# Editing a nanobody against a Desulfobulbales glutaredoxin family protein

The starting design is a 124-residue nanobody that grips its target, a glutaredoxin family protein from Desulfobulbales, mainly through CDR1 and CDR2. All structures and binding outcomes here are predictions from modeling, not measurements. Numbering is sequential along each chain, without an antibody scheme.

Target sequence: MTENAMNKMPVRIYSLSTCVHCAALKKMLQRHDIPFEFTDIDLMAKDERRQFLQEIAPYNPQKTFPIIIINNKAIVGFRREMIERELGIS

Starting nanobody: QVQLQESGGGLVQAGGSLRLSCAASGRTNFIYAMGWFRQAPGKEREFVATVFMISGKTVYADFVKGRFTLSRDNAKNMVYLQMNSLKPEDTAVYYCGAETKPSGKFRDDKVDYWGQGTQVTVSS

Folding the sequences together gives this model.
């Protein structure tokens, strides 16, 4: 068997460093061996954080986190059932 | 580790149309913005159009508004540039670019993955 056959497409998370739901999402992904990378937007440089928030504002007016990118789609909030469905886990 | 492959370029008469395609593969969940630049001989590469993947917002350079339309197919990881009413001045190599770090702007210096380019030639 090869290491490449065991790899899954990594997901991307935009999170806040103090967010409980963001931590819960990361733990769920770790438990299911789903590779992911994250960006804590509250730790970004001030100008980059401002522009990111402005860019997503029409899509995320309530400033809800985490935002997870799965299969080129963004899911706002730790919506467990929807996330599990997109990852193919039950 | 994003790979981009353009297609759809070619030779067309002035006033004609072309549709460019860009297929993304690899770590596509990490694409923050994806779009098009172009470079004519002896000129600097210039922005044409982009889409931001979270919001779906599209942005166009002033010189192409009304003639070009950017669209995407998320299921296929495809971005399309429909180019209508083409002019000889549109002759250039068109590059697909992807930005994976959020900056809020799709600039040449923020794009970190490029395709090989596809030639568009508009004859007068």
């Amino acid at each position: 068997m090869t290491e490449n056959a065991m790899n899954k497409m990594p997901v991307r998370i935009y999170s806040l460093s103090t967010c409980v739901h963001c931590a819960a999402l990361k733990k769920m992904l770790q438990r299911h061996d789903i590779p992911f990378e994250f960006t804590d937007i509250d730790l970004m440089a001030k100008d980059e954080r401002r522009q990111f928030l402005q860019e997503i504002a029409p899509y995320n007016p309530q400033k809800t986190f985490p935002i997870i990118i799965i299969n080129n789609k963004a899911i706002v909030g730790f919506r467990r059932e929807m996330i599990e469905r997109e990852l193919g886990i039950s | 580790q994003v790979q981009l492959q353009e297609s759809g370029g070619g030779l067309v008469q002035a006033g004609g149309s072309l549709r460019l395609s860009c297929a993304a593969s690899g770590r596509t969940n990490f694409i923050y913005a994806m779009g098009w630049f172009r470079q004519a001989p002896g000129k600097e590469r210039e922005f044409v159009a982009t889409v931001f993947m979270i919001s779906g917002k599209t942005v166009y350079a002033d010189f192409v508004k009304g003639r070009f339309t950017l669209s995407r197919d998320n299921a296929k990881n495809m971005v399309y540039l429909q180019m209508n009413s083409l002019k000889p001045e549109d002759t250039a190599v068109y590059y697909c670019g992807a930005e994976t770090k959020p900056s809020g702007k799709f600039r040449d210096d923020k794009v970190d993955y490029w395709g090989q380019g596809t030639q568009v030639t508009v004859s007068s």

In CDR1, R27 forms a salt bridge with target E37, and T28 hydrogen-bonds to target N72. Binder N29 rests on the target's M9 and I69 and hydrogen-bonds to its backbone at P10, N71 and N72, while binder F30 covers target P10, V11, R12 and E37.

In CDR2, I54 sits among target Y14, F52, I56 and Y59, and binder F52 and S55 meet target E55. Both chains thus have an F52; the target's is also contacted by binder Y32 and by P102 of CDR3.

## S55R/E99A

S55R/E99A is predicted to bind better and becomes the working design. In CDR2, serine's hydrogen bond to target E55 gives way to an arginine lying against target E55 and Y59. Binder Y32 also reaches E55, while I54 loses Y59. A long, positive side chain plausibly suits a glutamate beside an aromatic ring. CDR3 position 99 has no steady contact either way, though removing its negative charge may contribute.

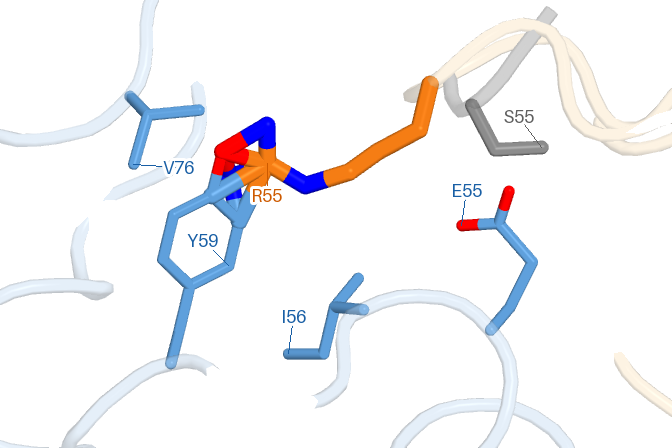
S55R near target E55, I56 and Y59, with the old side chain gray, the new one orange and target residues blue. Only one of the repeated predictions is pictured each time, with dashes for its possible hydrogen bonds; the text goes by what most predictions agree on, which may be fewer bonds.

## I54Y/K101Y

The calculation strongly disfavors I54Y/K101Y, and it is dropped. Binder I54 had nestled among target Y14, F52, I56 and I67, while K101 only grazed target E48. The variant has no reliable pose, so its contacts are unknown. Tyrosine may be too bulky for that hydrophobic patch.

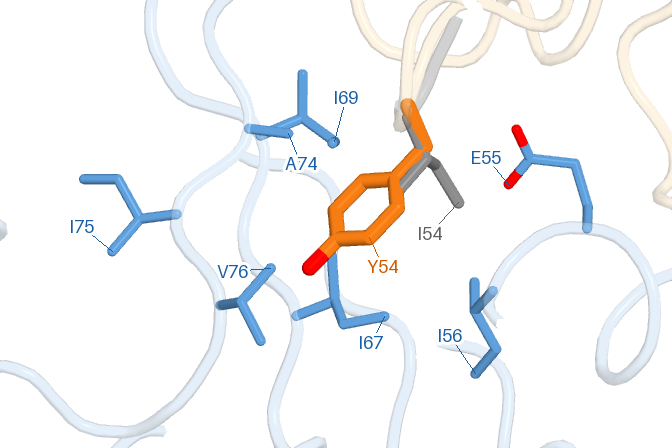
I54Y overlaid on the earlier pose, near target I56, I67 and I69.

## F30S/R55K

F30S/R55K is predicted to be very harmful and is not kept. No dependable pose emerges. Serine cannot cover target P10, R12 and E37 as phenylalanine did, and lysine lacks the flat guanidinium that may suit target E55 and Y59. I suspect the missing ring more, but the edits are not separated.

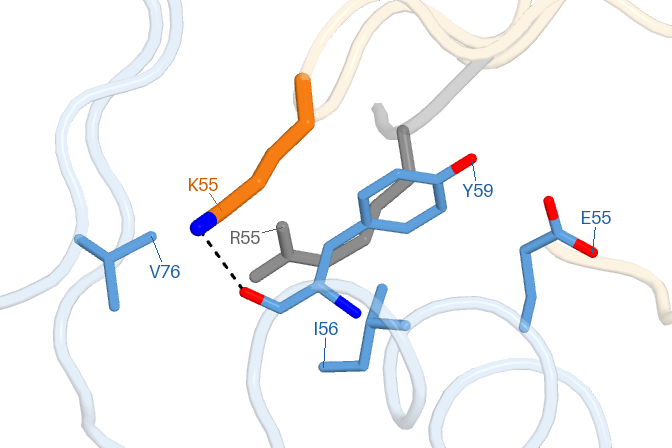
R55K near target E55, I56 and Y59.

## F52H/I54Y

With F52H/I54Y, predicted binding is far worse, so the working design stands. Binder F52 had leaned on target E55, and I54 on the hydrophobic patch. The model again cannot place the nanobody confidently. The recurrence of I54Y strengthens the crowding argument, although the smaller, more polar histidine may also cost something.

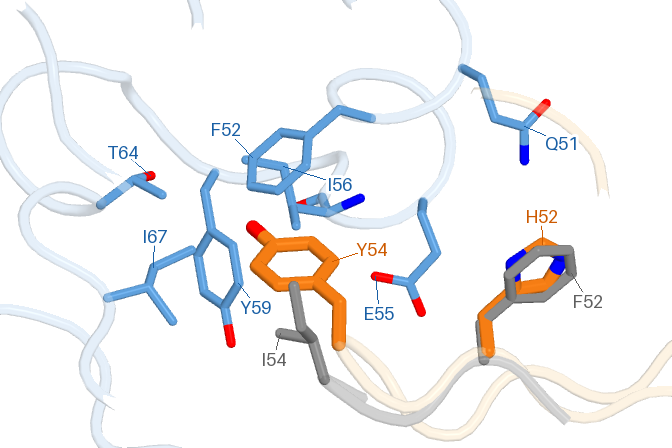
F52H/I54Y overlaid on the earlier pose, near target F52, E55, I56 and Y59.

## K101R/G104A

K101R/G104A is favored by the calculation, and both CDR3 edits join the working design. Where lysine only brushed target E48, arginine lies against it and forms a salt bridge. Alanine likewise turns glycine's marginal contact with target Q51 into packing. Arginine's reach and the added methyl could each help seat CDR3 on this helix.

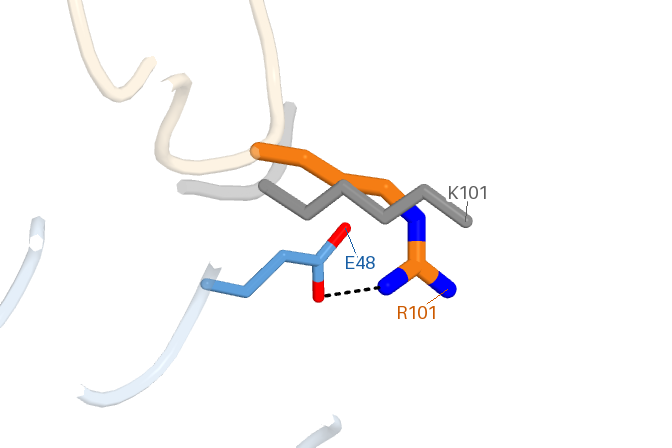
K101R beside target E48.

## F30T/F52K

F30T/F52K is predicted to bind far worse and is discarded. Binder K52 gains a salt bridge with target E55, but T30, though touching target E37 and making a backbone hydrogen bond to R12, loses the ring's packing on P10 and R12. Binder T28 releases target N72, and N29 shifts from target M9 toward E37. The new charge pair apparently cannot offset the disturbed CDR1.

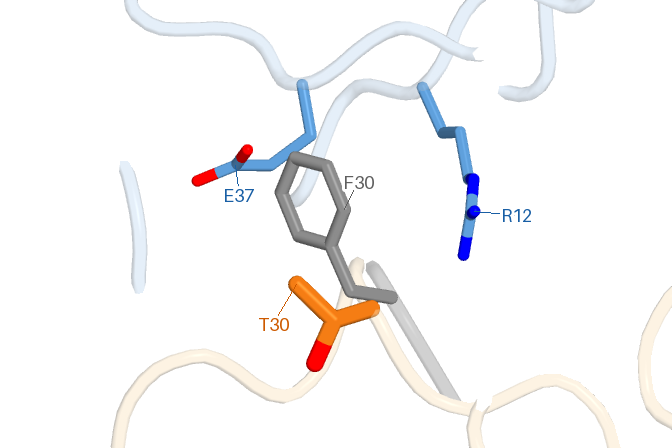
F30T near target R12 and E37, with the old binder overlaid on the new pose.

## F52Y/K57R

The CDR2 pair F52Y/K57R is predicted to be helpful and is carried forward. Tyrosine keeps phenylalanine's packing on target E55, and arginine forms a salt bridge with it where lysine had no steady contact. Binder Y32 leaves E55. The bridge is the likelier source of the gain, though neither edit is tested alone.

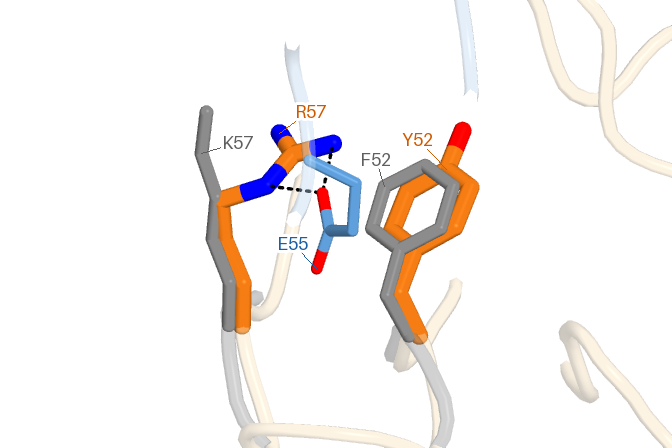
F52Y/K57R around target E55.

## R27I/S103T

The calculation weighs heavily against R27I/S103T, which is set aside. Isoleucine gives up the salt bridge with target E37 for packing on target M9 and a backbone hydrogen bond with M6. In CDR3, T103 gains a backbone hydrogen bond to target Q51, which serine only skimmed. The pose shifts, costing binder T28 and N29 their hydrogen bonds to target N72 and P10, respectively. R27 may therefore hold CDR1 in register.

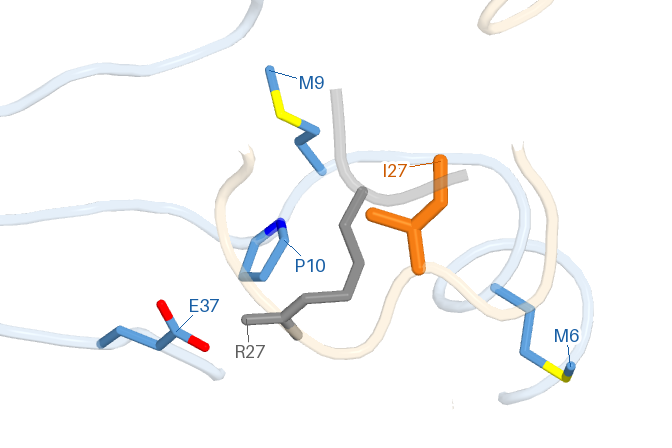
R27I among target M6, M9, P10 and E37.

## Y52V/R57H

Y52V/R57H is predicted to be very harmful and goes no further. Valine loses tyrosine's contact with target E55, and histidine, shorter and mostly neutral, cannot keep arginine's salt bridge. Binder R55, which also bridges to E55 in the working design, loses that bond too. Binder Y32 moves in to hydrogen-bond with E55, seemingly a poor replacement.

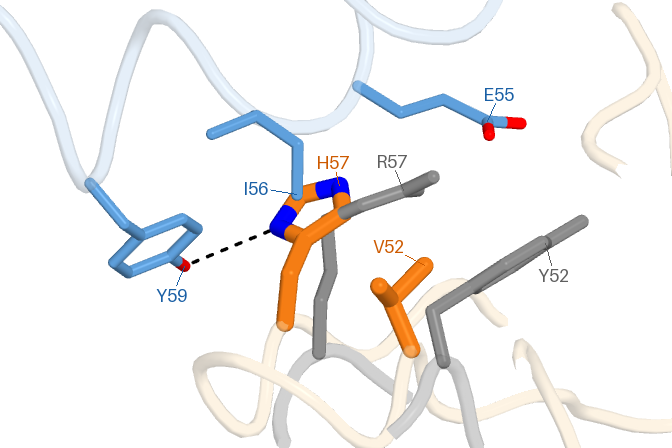
Y52V/R57H near target E55, I56 and Y59.

## R55S/S103A

Predicted binding is worse for R55S/S103A, and the working design is unchanged. Binder R55 had engaged both the side chain and backbone of target E55 while resting on target P58 and Y59; serine offers just a hydrogen bond to E55. Position 103 remains marginal at target Q51, so the reversal at 55 probably explains the loss.

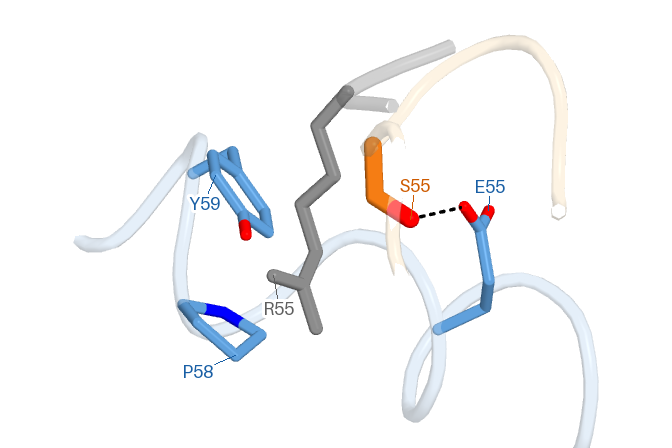
R55S near target E55, P58 and Y59.

## G26R/F30H

G26R/F30H is strongly disfavored by the calculation and is left behind. Binder G26 had just brushed target M9, and arginine finds no steady partner. H30 only grazes target R12 and E37, while the R27 salt bridge and T28 hydrogen bond disappear. A smaller, polar ring seems no substitute for phenylalanine, though losing glycine's flexibility could also distort CDR1.

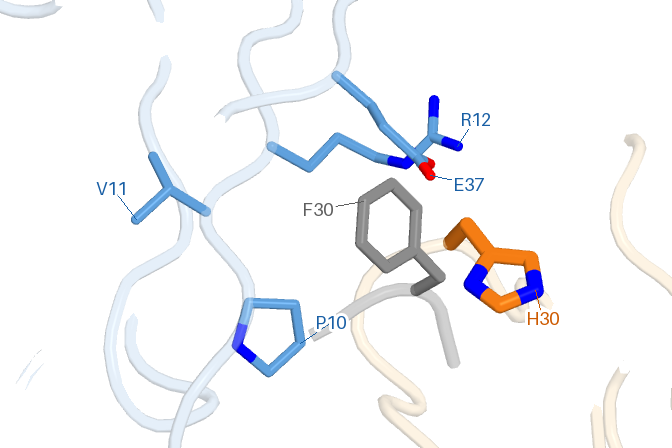
F30H near target P10, V11, R12 and E37.

## P102K/S103H

P102K/S103H is predicted to bind much worse and is not adopted. Binder P102 had fitted against target M44, E48 and F52, with S103 at the edge of target Q51. No credible pose remains to inspect. Proline probably supplies both a compact nonpolar surface and a stiff CDR3 backbone, which lysine would not reproduce.

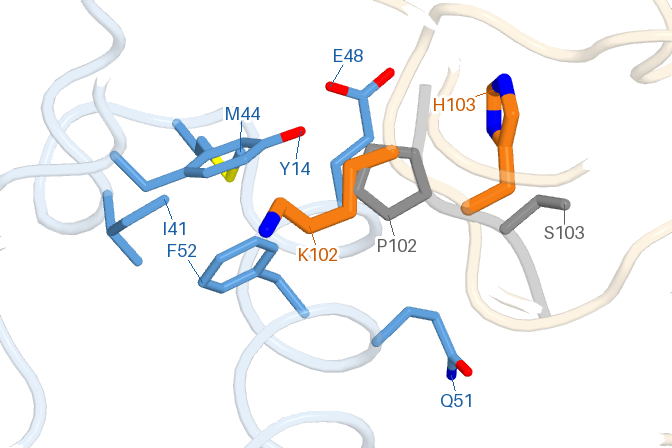
P102K/S103H overlaid on the earlier pose, near target M44, E48, Q51 and F52.

## Y32L/A104H

For Y32L/A104H the predicted harm is large, and neither edit is kept. Binder Y32 had rested on target F52, and A104 on target Q51. Leucine removes an aromatic pairing, and histidine adds bulk where a methyl fitted. Without a trustworthy pose, either could be responsible.

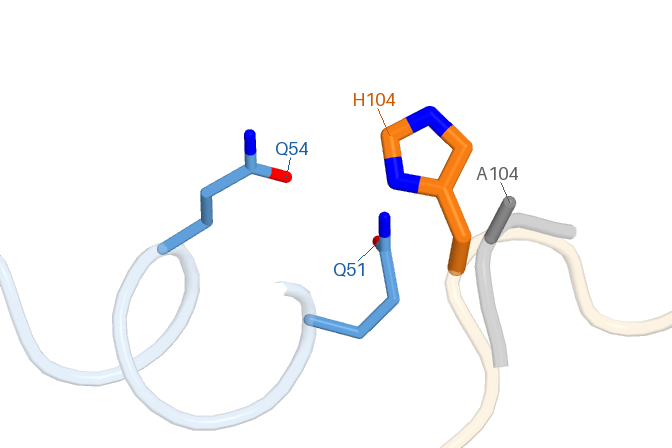
A104H overlaid on the earlier pose, near target Q51 and Q54.

## R27M/N29T

The calculation disfavors R27M/N29T, so the working design stays. Methionine trades the salt bridge with target E37 for packing on target N7, K8 and M9. Threonine hydrogen-bonds to E37 but loses asparagine's bonds to the target backbone at P10, N71 and N72. The pose shifts, with binder F30 sliding toward target M9 and I69, again suggesting that polar contacts position CDR1.

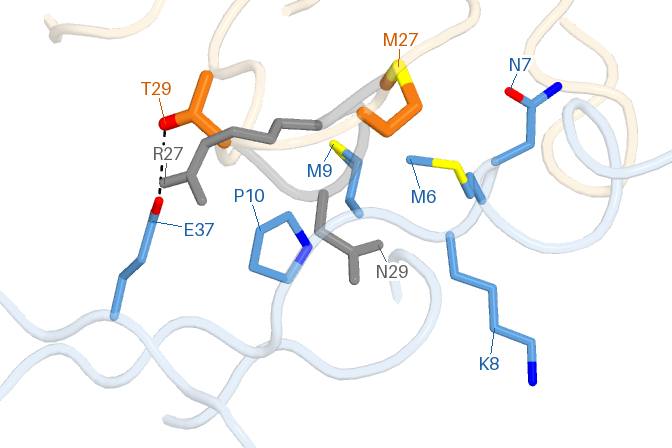
R27M/N29T near target M9, P10 and E37, with the old binder overlaid on the new pose.

## R57S/R101G

R57S/R101G is predicted to bind far worse and is dropped. It removes the arginines that pair with target E55 and E48, and the model finds no convincing pose. This fits a need for positive charge along the acidic helix, without showing which bridge matters more.

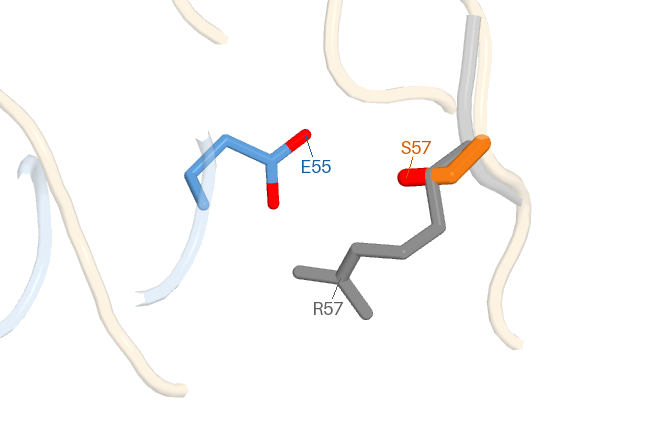
R57S overlaid on the earlier pose, beside target E55.

## T28H/N29D

T28H/N29D is predicted to be very harmful and is not retained. Histidine touches target P10 in place of threonine's hydrogen bond to target N72. Aspartate lacks the amide NH₂ with which asparagine can donate to backbone carbonyls, and it ends up near the like charge of target E37. The pose shifts, pulling binder F30 off target P10 and E37, and Y32 off target F52.

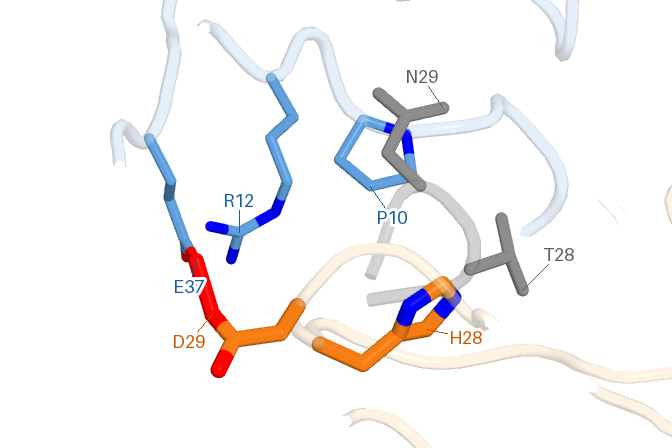
T28H/N29D near target P10, R12 and E37, with the old binder overlaid on the new pose.

## F30I/P102M

The calculation strongly disfavors F30I/P102M, leaving the working design as it is. Binder I30 loses the ring's broad coverage and only skims target R12. M102 contacts target Q51 and E55 instead of proline's M44, E48 and F52. The pose shifts, and CDR1 hydrogen bonds break. Both replacements are hydrophobic, which suggests that shape matters too.

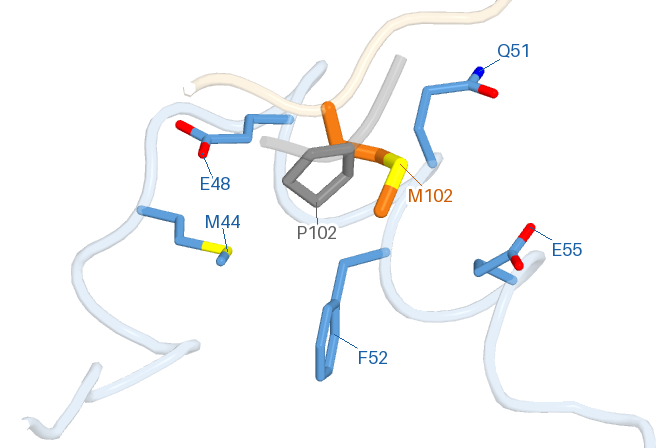
P102M among target M44, E48, Q51, F52 and E55.

## The resulting design

The best design carries F52Y/S55R/K57R/E99A/K101R/G104A. It has a confidently modeled interface and is predicted to bind far better than the start.

Final nanobody: QVQLQESGGGLVQAGGSLRLSCAASGRTNFIYAMGWFRQAPGKEREFVATVYMIRGRTVYADFVKGRFTLSRDNAKNMVYLQMNSLKPEDTAVYYCGAATRPSAKFRDDKVDYWGQGTQVTVSS

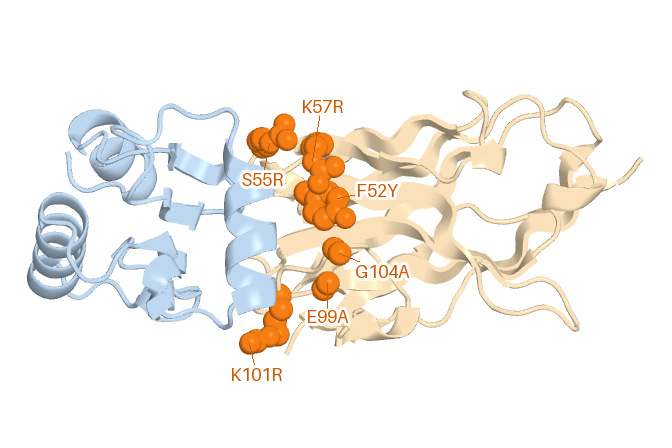
The final complex, with the target pale blue, the binder pale orange and side chains that differ from the start as orange spheres.

## What this target wants

Since every edit came paired, preferences at single positions are inferences. The predictions favor leaving CDR1 intact: R27 to pair with target E37, T28 to hydrogen-bond with target N72, N29 to bond with the target backbone, F30 to cover target P10 and R12, and Y32 to meet target F52. They also favor compact, nonpolar I54 on the target's Y14, F52 and I56 patch, and rigid P102 against its M44, E48 and F52.

The predicted gains cluster along the acidic helix. Arginines at binder 55 and 57 and an aromatic ring at 52 suit target E55, arginine at 101 suits target E48, and a small alanine at 104 suits target Q51.

The predictions argue against extra bulk at binder 54 or 104, negative charge at 29, replacing F30 or P102, and stripping away the arginines. A new contact appears to be worth little if it comes with CDR1 slipping out of register.